# An antibody Fv against a putative pterin-4-alpha-carbinolamine dehydratase

The surface covered by this Fv comprises the N-terminal loop and helix of its target, a putative pterin-4-alpha-carbinolamine dehydratase, and part of a C-terminal helix. It combines charged and hydroxyl-bearing side chains with a small nonpolar patch.

Target sequence: MTERLSDTARKTVLGPLLDNGWELLGDRDAMRKTFKFKDFTEAFGWMTRAAMFAEKWDHHPEWSNTYNTVVVTLTTHDVDGLSALDAKLARKMDGL

Starting Fv: VH: QVQLVQSGAEVKKPGASVKVSCKASGYTFTDYIMHWVRQAPGQGLEWMGYIFEFLDLINYHQNFKDRVTMTRDTSISTAYMELSRLRSDDTAVYYCARDGSYSGDKLKDYPWGQGTTVTVSS VL: DIVMSQSPSSLSASVGDRVTITCKSSQSFKSLLRNVDLFAWYQQKPGKSPKLLIYWASRRASGVPDRFSGSGSGTDFTLTISSLQPEDFATYYCQQYGLGLTFGQGTKLEIK

This is the structural model for those sequences.
Amino acid sequence: MTERLSDTARKTVLGPLLDNGWELLGDRDAMRKTFKFKDFTEAFGWMTRAAMFAEKWDHHPEWSNTYNTVVVTLTTHDVDGLSALDAKLARKMDGL
Amino acid sequence: QVQLVQSGAEVKKPGASVKVSCKASGYTFTDYIMHWVRQAPGQGLEWMGYIFEFLDLINYHQNFKDRVTMTRDTSISTAYMELSRLRSDDTAVYYCARDGSYSGDKLKDYPWGQGTTVTVSS
Amino acid sequence: DIVMSQSPSSLSASVGDRVTITCKSSQSFKSLLRNVDLFAWYQQKPGKSPKLLIYWASRRASGVPDRFSGSGSGTDFTLTISSLQPEDFATYYCQQYGLGLTFGQGTKLEIK
Repeated sequence: MTERLSDTARKTVLGPLLDNGWELLGDRDAMRKTFKFKDFTEAFGWMTRAAMFAEKWDHHPEWSNTYNTVVVTLTTHDVDGLSALDAKLARKMDGL
Repeated sequence: QVQLVQSGAEVKKPGASVKVSCKASGYTFTDYIMHWVRQAPGQGLEWMGYIFEFLDLINYHQNFKDRVTMTRDTSISTAYMELSRLRSDDTAVYYCARDGSYSGDKLKDYPWGQGTTVTVSS
Repeated sequence: DIVMSQSPSSLSASVGDRVTITCKSSQSFKSLLRNVDLFAWYQQKPGKSPKLLIYWASRRASGVPDRFSGSGSGTDFTLTISSLQPEDFATYYCQQYGLGLTFGQGTKLEIK
């Protein structure tokens, strides 16, 4: 069941995510991070590993890749904002 | 009905470690934040940190981060707090307390464990 | 560091009295989703776990008598007991719960 991320969860999870380079978007309840890698192969390999978790959780990022750079935006359209799955995927991405 | 049942009293010597357990029932353990709070005799409440299993988050208060370890066993819905290198001023009652979940901010009922007395003496 | 300062540190009152306890927070903690303060009041009786009285600065927790009320916003908060009862002998703590938990030092209420 997809639900909007609670205030309690936001207070616990957003600090660590912001410390790791995630940014809250000003115009919608979403977050974005730019990941940089050595080269394209590392970036694509990382995206493949991240995609495995996105598929496992049936929760997919809005993202783009240019050479060694991947820009990831996370939000949940069904709840018009951040959900627990956005936070969970962001946390996983930071550890890949 | 939500219940938090903690392990029994402990007597420890300085330099030892203590591990306190908190068994939860009446709710989905992995969805909610679990805090640990202590209270020295005649003193106020001191927050030690939390574990939030759903998001795989553990956060320790700066005063404890070098000595505290918070863990869990989700198969038995139990949280643990271990404090190492005990000193006499660690003598206190240690509480677990459940906060909100990843999706709910319902603080109408904020359950606490019954407390675990830890005495650190020579 | 987050500091929660309660006043007074102790007080004595008679049954039926109106009692007011204040708390100042070193900073404001607001809900990201709601226009509410992430601020609470607790009651603790000797030998017992703390009991939540008020959350969101002014909302009573389940089973809390309506003689308990919370007010204030931002950094200044007040707990009021409108007609003190013998069972209200306890220590009262304010708490912010917006960034970890921080408790005030407590106010010991003694019933004459």

Residues are numbered sequentially along each chain, not by an antibody convention. All structures and binding effects are computed rather than measured. Each variant derives from the best design so far, called the parent.

## Heavy-chain Y32H and light-chain Y97I

The substitutions are Y to H at heavy-chain position 32 and Y to I at light-chain position 97; neither tyrosine steadily contacts the target. The variant should bind less tightly than the parent. It has no reliable pose, and the contacts do not explain the loss.

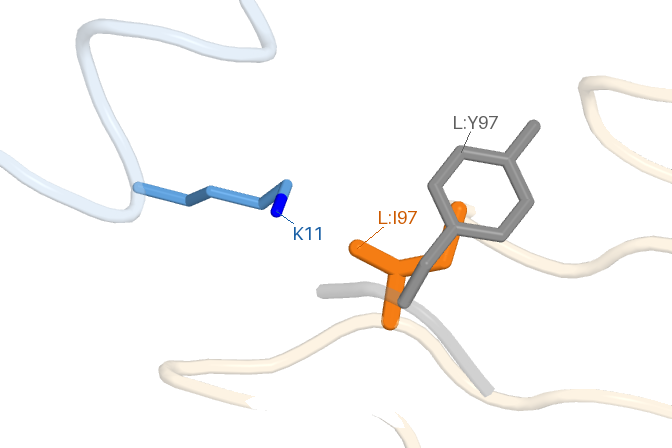
Light-chain Y97I near target K11, with the old side chain gray, the new orange and the target blue. In every panel, a dashed line is a polar contact in that particular model; the discussion ignores those that don't recur across predictions.

## Heavy-chain Y50R and S103D

Heavy-chain Y50, which packs and hydrogen-bonds with target T12, becomes R, and heavy-chain S103, bonded to target E3, becomes D. Predicted binding is far worse than the parent's. No convincing pose emerges; aspartate may repel E3, although either substitution could be responsible.

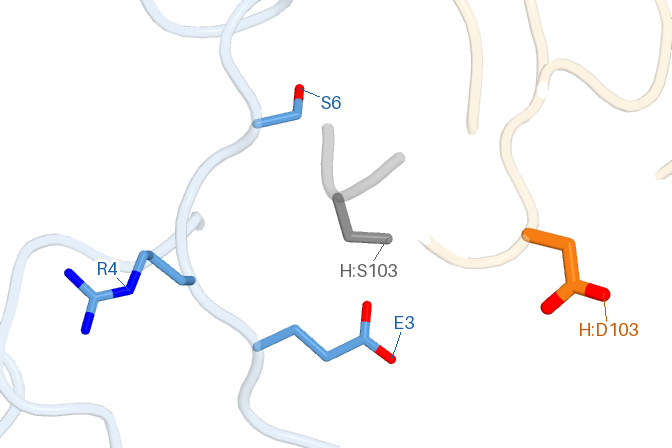
Heavy-chain S103D on the parent's pose, with target E3, R4 and S6.

## Heavy-chain G100I and Y102F, light-chain G98R

Heavy-chain G100 and light-chain G98, grazing target T8 and K11 respectively, become I and R. Heavy-chain Y102, which touches target A84 and bonds to S6 through its backbone, becomes F. These substitutions severely compromise predicted affinity. The pose is uncertain, perhaps because the glycine sites lack room.

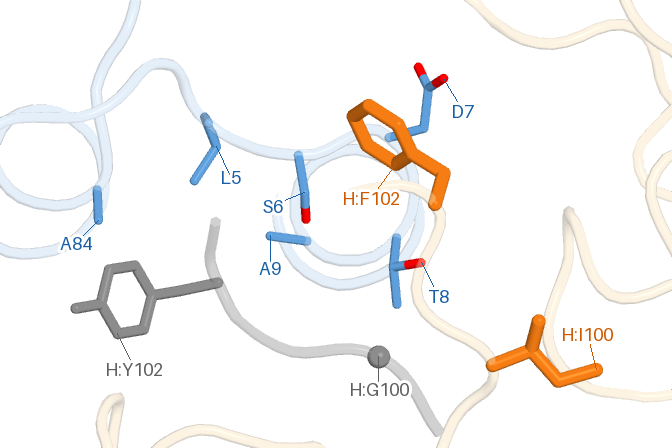
Heavy-chain Y102F and G100I on the parent's pose, with target S6, T8 and A84.

## Light-chain K30R, S31T and G98M

Light-chain K30 and G98, both brushing target K11, become R and M, while light-chain S31, hydrogen-bonded to target D7, becomes T. Once these are introduced, the modelled interaction weakens sharply. Crowding is plausible, but no dependable structure confirms it.

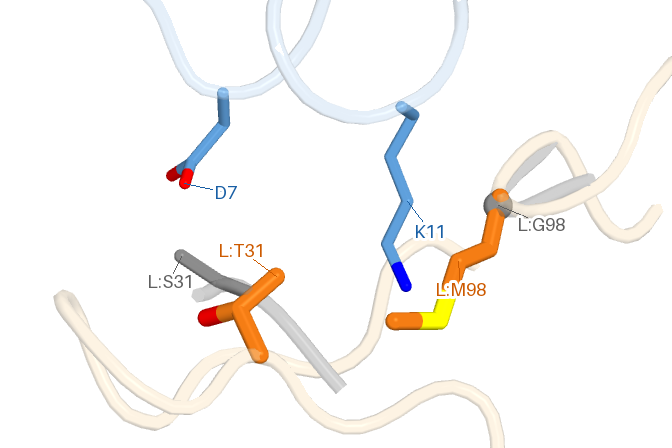
Light-chain S31T and G98M on the parent's pose, with target D7 and K11.

## Heavy-chain F29S and Y32H, light-chain G100I

The heavy chain changes F to S at position 29 and Y to H at 32, and the light chain G to I at 100. None of the old residues makes steady target contact. This variant should bind more avidly, and becomes the parent.

Heavy-chain H32 hydrogen-bonds to target E3 and heavy-chain S29 grazes target M1, while light-chain I100 makes no lasting contact. The pose shifts, bringing heavy-chain F52 and F54 against target V13 and L85. The histidine also appeared in an unfavorable pair, so any benefit may depend on its companions.

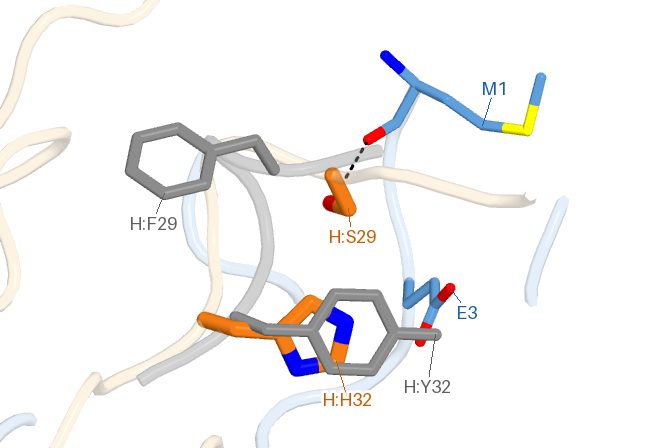
Heavy-chain Y32H and F29S with target M1 and E3, the old binder overlaid on the new pose.

## Heavy-chain D99F and light-chain Y97R

Heavy-chain D99, now hydrogen-bonded to target S6, becomes F; light-chain Y97, now contacting target D7 and T8, becomes R. The variant should bind far less tightly. It cannot be placed reliably, possibly because phenylalanine cannot accept the serine's hydrogen bond.

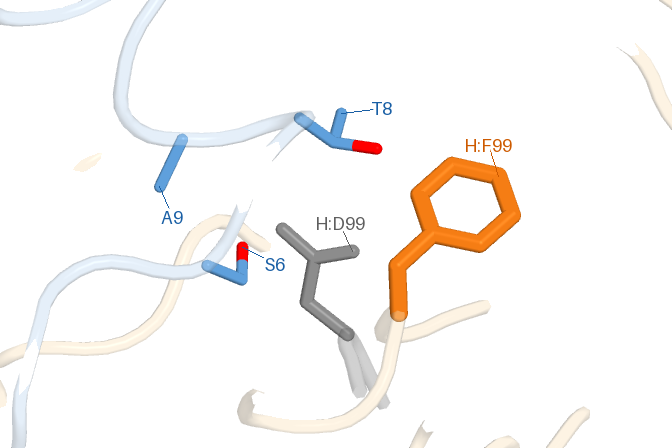
Heavy-chain D99F with target S6, T8 and A9.

## Heavy-chain H35S and light-chain L32Q

Heavy-chain H35, skimming target T8, becomes S; light-chain L32, lying against target R10, K11 and L14, becomes Q. Computed binding is about equivalent, and the parent stays. The serine makes no steady contact and the glutamine only brushes target L24, but new contacts from heavy-chain Y50 and F52 may compensate.

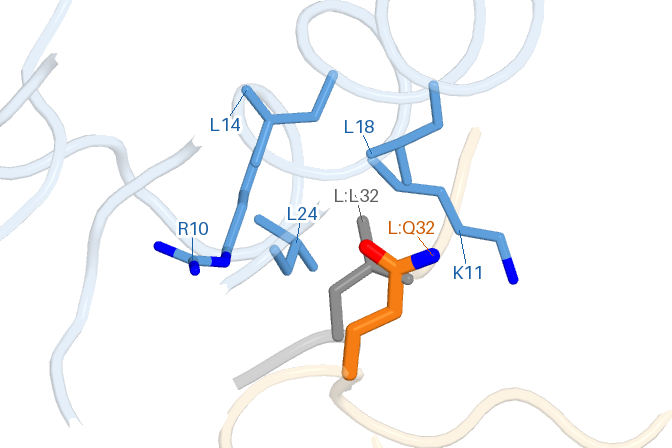
Light-chain L32Q with target R10, K11, L14 and L24.

## Heavy-chain F52P and light-chain K30W

Heavy-chain F52, resting on target V13, becomes P; light-chain K30, whose backbone bonds to target K11, becomes W. The pair greatly reduces predicted affinity. The pose is unresolved; proline may both remove aromatic packing and distort CDR-H2.

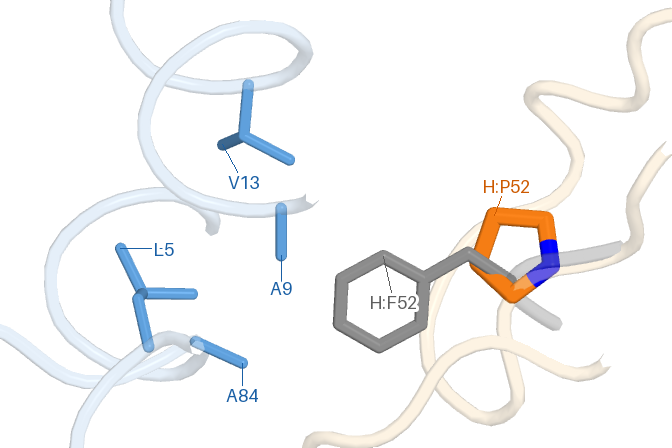
Heavy-chain F52P on the parent's pose, with target A9 and V13.

## Heavy-chain L57I and light-chain L99P

Heavy-chain L57, against target R91, becomes I; light-chain L99, contacting target K11 and T12, becomes P. The modelled interaction persists essentially unaltered, and neither is kept. Proline loses a backbone hydrogen bond to target T12, but isoleucine adds packing there and both retain their old packing partners, which probably suffices.

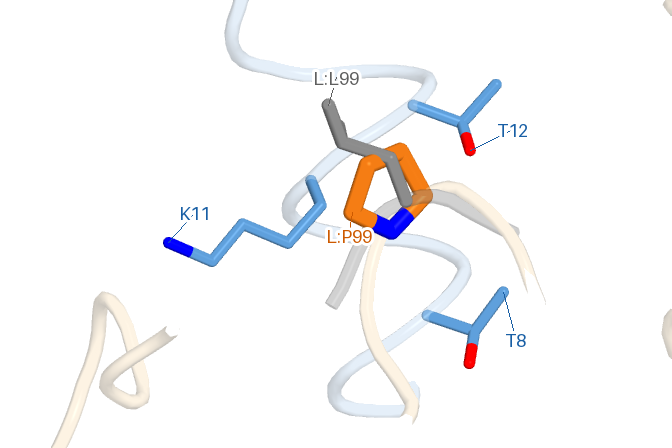
Light-chain L99P with target T8, K11 and T12.

## Heavy-chain D99T, light-chain S31N and W56Y

Heavy-chain D99, bonded to target S6, becomes T. Light-chain S31 and W56, which respectively graze and hydrogen-bond to target D7, become N and Y. The variant should bind much less avidly. No trustworthy pose remains, perhaps because neighboring hydrogen bonds are disturbed together.

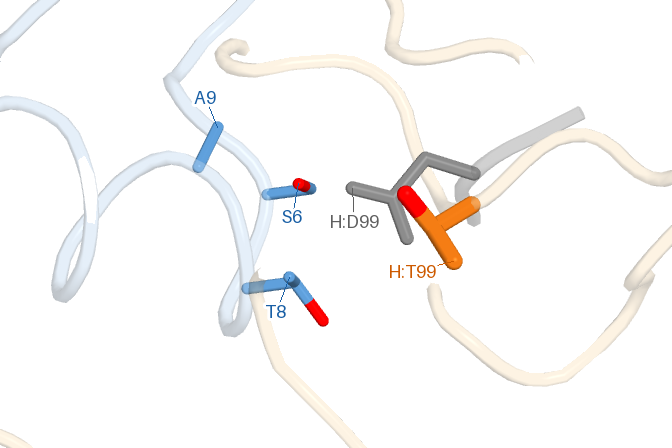
Heavy-chain D99T on the parent's pose, with target S6, T8 and A9.

## Heavy-chain S29W and F52T

The heavy chain changes S to W at position 29, lightly touching target M1, and F to T at position 52, against target V13. Binding should be far weaker than the parent's. The geometry is uncertain, but a second loss involving position 52 suggests that its ring matters.

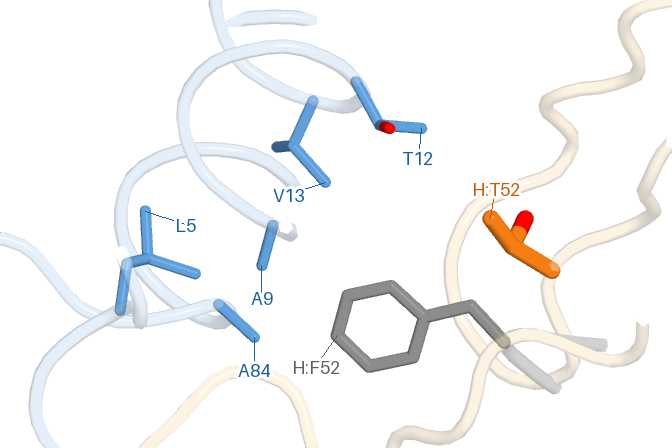
Heavy-chain F52T with target A9, T12 and V13.

## Heavy-chain L55W and Y102N

Heavy-chain L55, nestled among target V13, A84, A87 and K88, becomes W; heavy-chain Y102, hydrogen-bonded to target D7, becomes N. Against the parent, the prediction is far worse. No pose is convincing: tryptophan may overfill the patch, or asparagine fall short of D7.

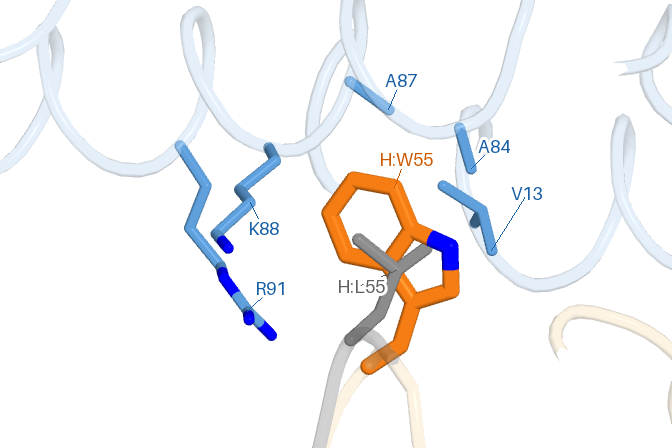
Heavy-chain L55W with target V13, A84, A87 and K88.

## Heavy-chain Y27H and D99T

Heavy-chain Y27 and D99, hydrogen-bonded to target E3 and S6 respectively, become H and T. The substitutions badly compromise computed affinity and leave the pose undetermined. Every replacement of D99 accompanies a large loss, implicating its carboxylate without isolating it.

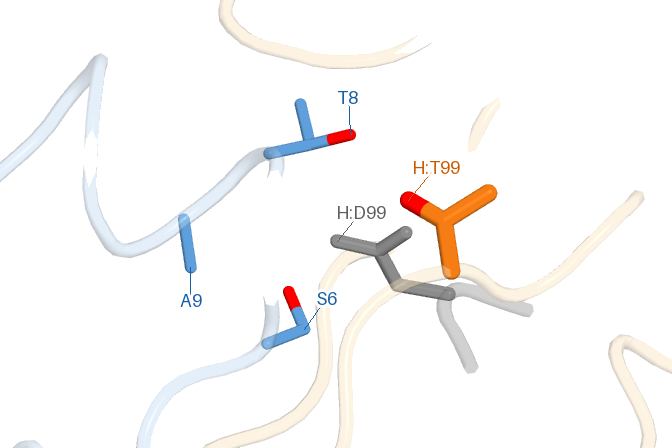
Heavy-chain D99T on the parent's pose, beside target S6 and T8.

## Heavy-chain G100Y, light-chain L32I and Y97D

Heavy-chain G100, grazing target S6, becomes Y. Light-chain L32, against target R10, K11 and L14, becomes I, and light-chain Y97, against target D7, becomes D. With these introduced, the predicted interaction weakens greatly. Repulsion between the aspartates is plausible, though no reliable pose shows it.

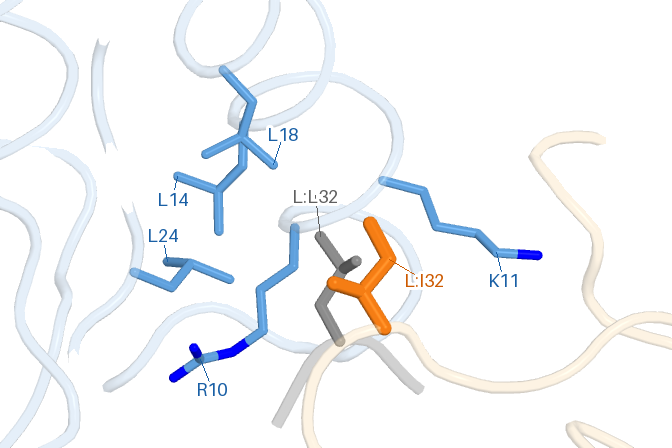
Light-chain L32I with target R10, K11 and L14.

## Heavy-chain E53P and G100R

The heavy chain changes E to P at position 53, which lacks steady contact, and G to R at position 100, which brushes target S6. The variant should bind more avidly, and becomes the parent.

Neither residue gains contacts, suggesting an indirect effect on loop shape; position 100 can evidently hold a large side chain. Heavy-chain R98 forms a salt bridge with target E3 as heavy-chain H32 and S101 release it, and heavy-chain Y50 hydrogen-bonds to target T12.

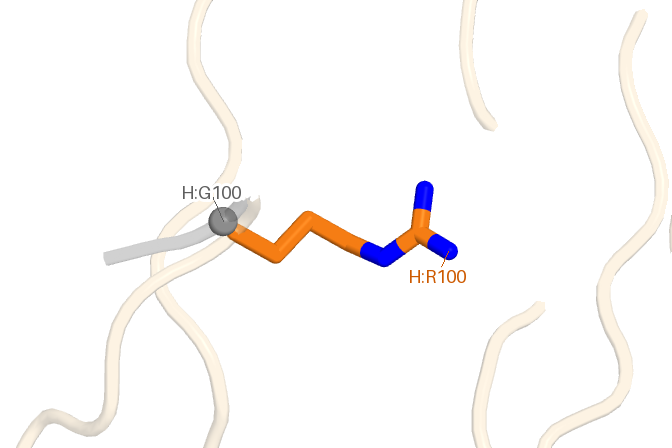
Heavy-chain G100R, with no target residue near enough to draw.

## Heavy-chain D31G and R98K

Heavy-chain D31, skimming target M1, T2, E3 and A84, becomes G; heavy-chain R98, paired with target E3, becomes K. The variant should bind less tightly. Lysine preserves the salt bridge, so the cause may be packing lost by heavy-chain Y102 on target R4 and S6, and by light-chain L38 on target K11.

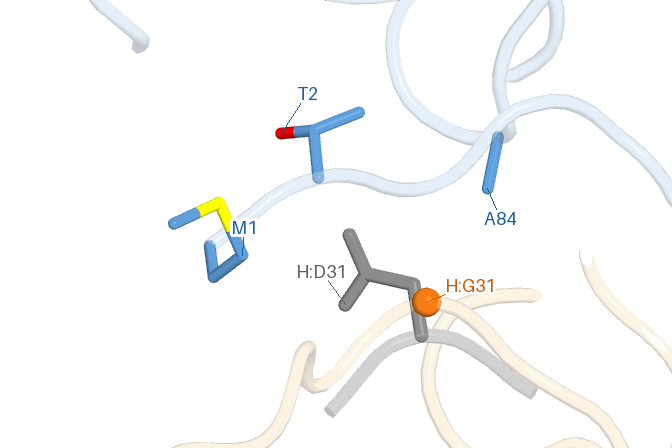
Heavy-chain D31G with target M1, T2 and A84.

## Light-chain F29Q and Y97I

The light chain changes F to Q at position 29, grazing target K11, and Y to I at position 97, now only brushing target D7 and T8. Predicted binding improves, and both are kept.

Glutamine hydrogen-bonds to target K11, as suits an amide beside lysine, and isoleucine packs against target D7. Heavy-chain D99 gains a bond to target T8, and heavy-chain H32 regains target E3 as heavy-chain R98 loses it. Both substitutions from the unfavorable first variant are now present, suggesting that context matters.

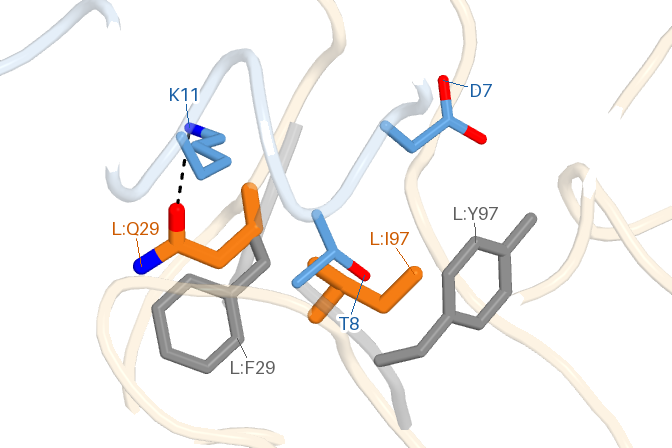
Light-chain Y97I and F29Q with target D7, T8 and K11.

## The accumulated substitutions

The best design carries heavy-chain F29S, Y32H, E53P and G100R with light-chain F29Q, Y97I and G100I. Its interface is confidently modelled, and it is predicted to bind far better than the starting Fv.

Its sequence: VH: QVQLVQSGAEVKKPGASVKVSCKASGYTSTDHIMHWVRQAPGQGLEWMGYIFPFLDLINYHQNFKDRVTMTRDTSISTAYMELSRLRSDDTAVYYCARDRSYSGDKLKDYPWGQGTTVTVSS VL: DIVMSQSPSSLSASVGDRVTITCKSSQSQKSLLRNVDLFAWYQQKPGKSPKLLIYWASRRASGVPDRFSGSGSGTDFTLTISSLQPEDFATYYCQQIGLILTFGQGTKLEIK

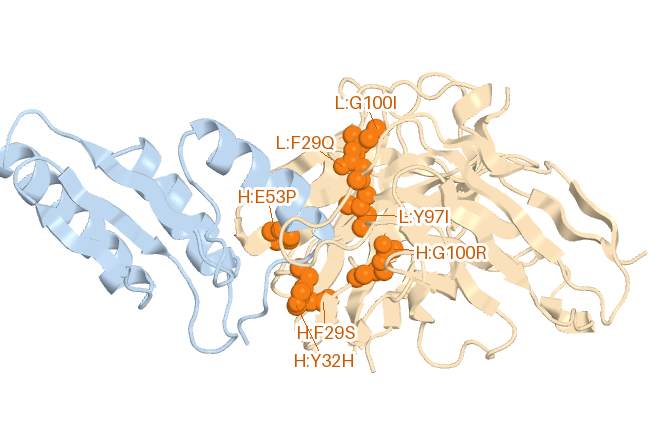
The whole complex, with the target pale blue, the binder pale orange and the changed side chains as orange spheres.

The predictions favor nonpolar side chains at heavy-chain F52, F54 and L55, covering the patch around target V13, A84 and K88. The target's N-terminal stretch favors polar partners: heavy-chain H32 and K108 for target E3, heavy-chain D99 for target S6 and T8, heavy-chain Y50 for target T12, and light-chain Q29 for target K11. Target D7 takes aromatic hydrogen-bond donors, heavy-chain Y102 and light-chain W56, with uncharged packing from light-chain I97.

Because every variant combines substitutions, single-position lessons remain inferences. The predictions disfavor replacing heavy-chain F52, D99 or Y102, enlarging heavy-chain L55 or light-chain G98, and placing either charge at light-chain position 97.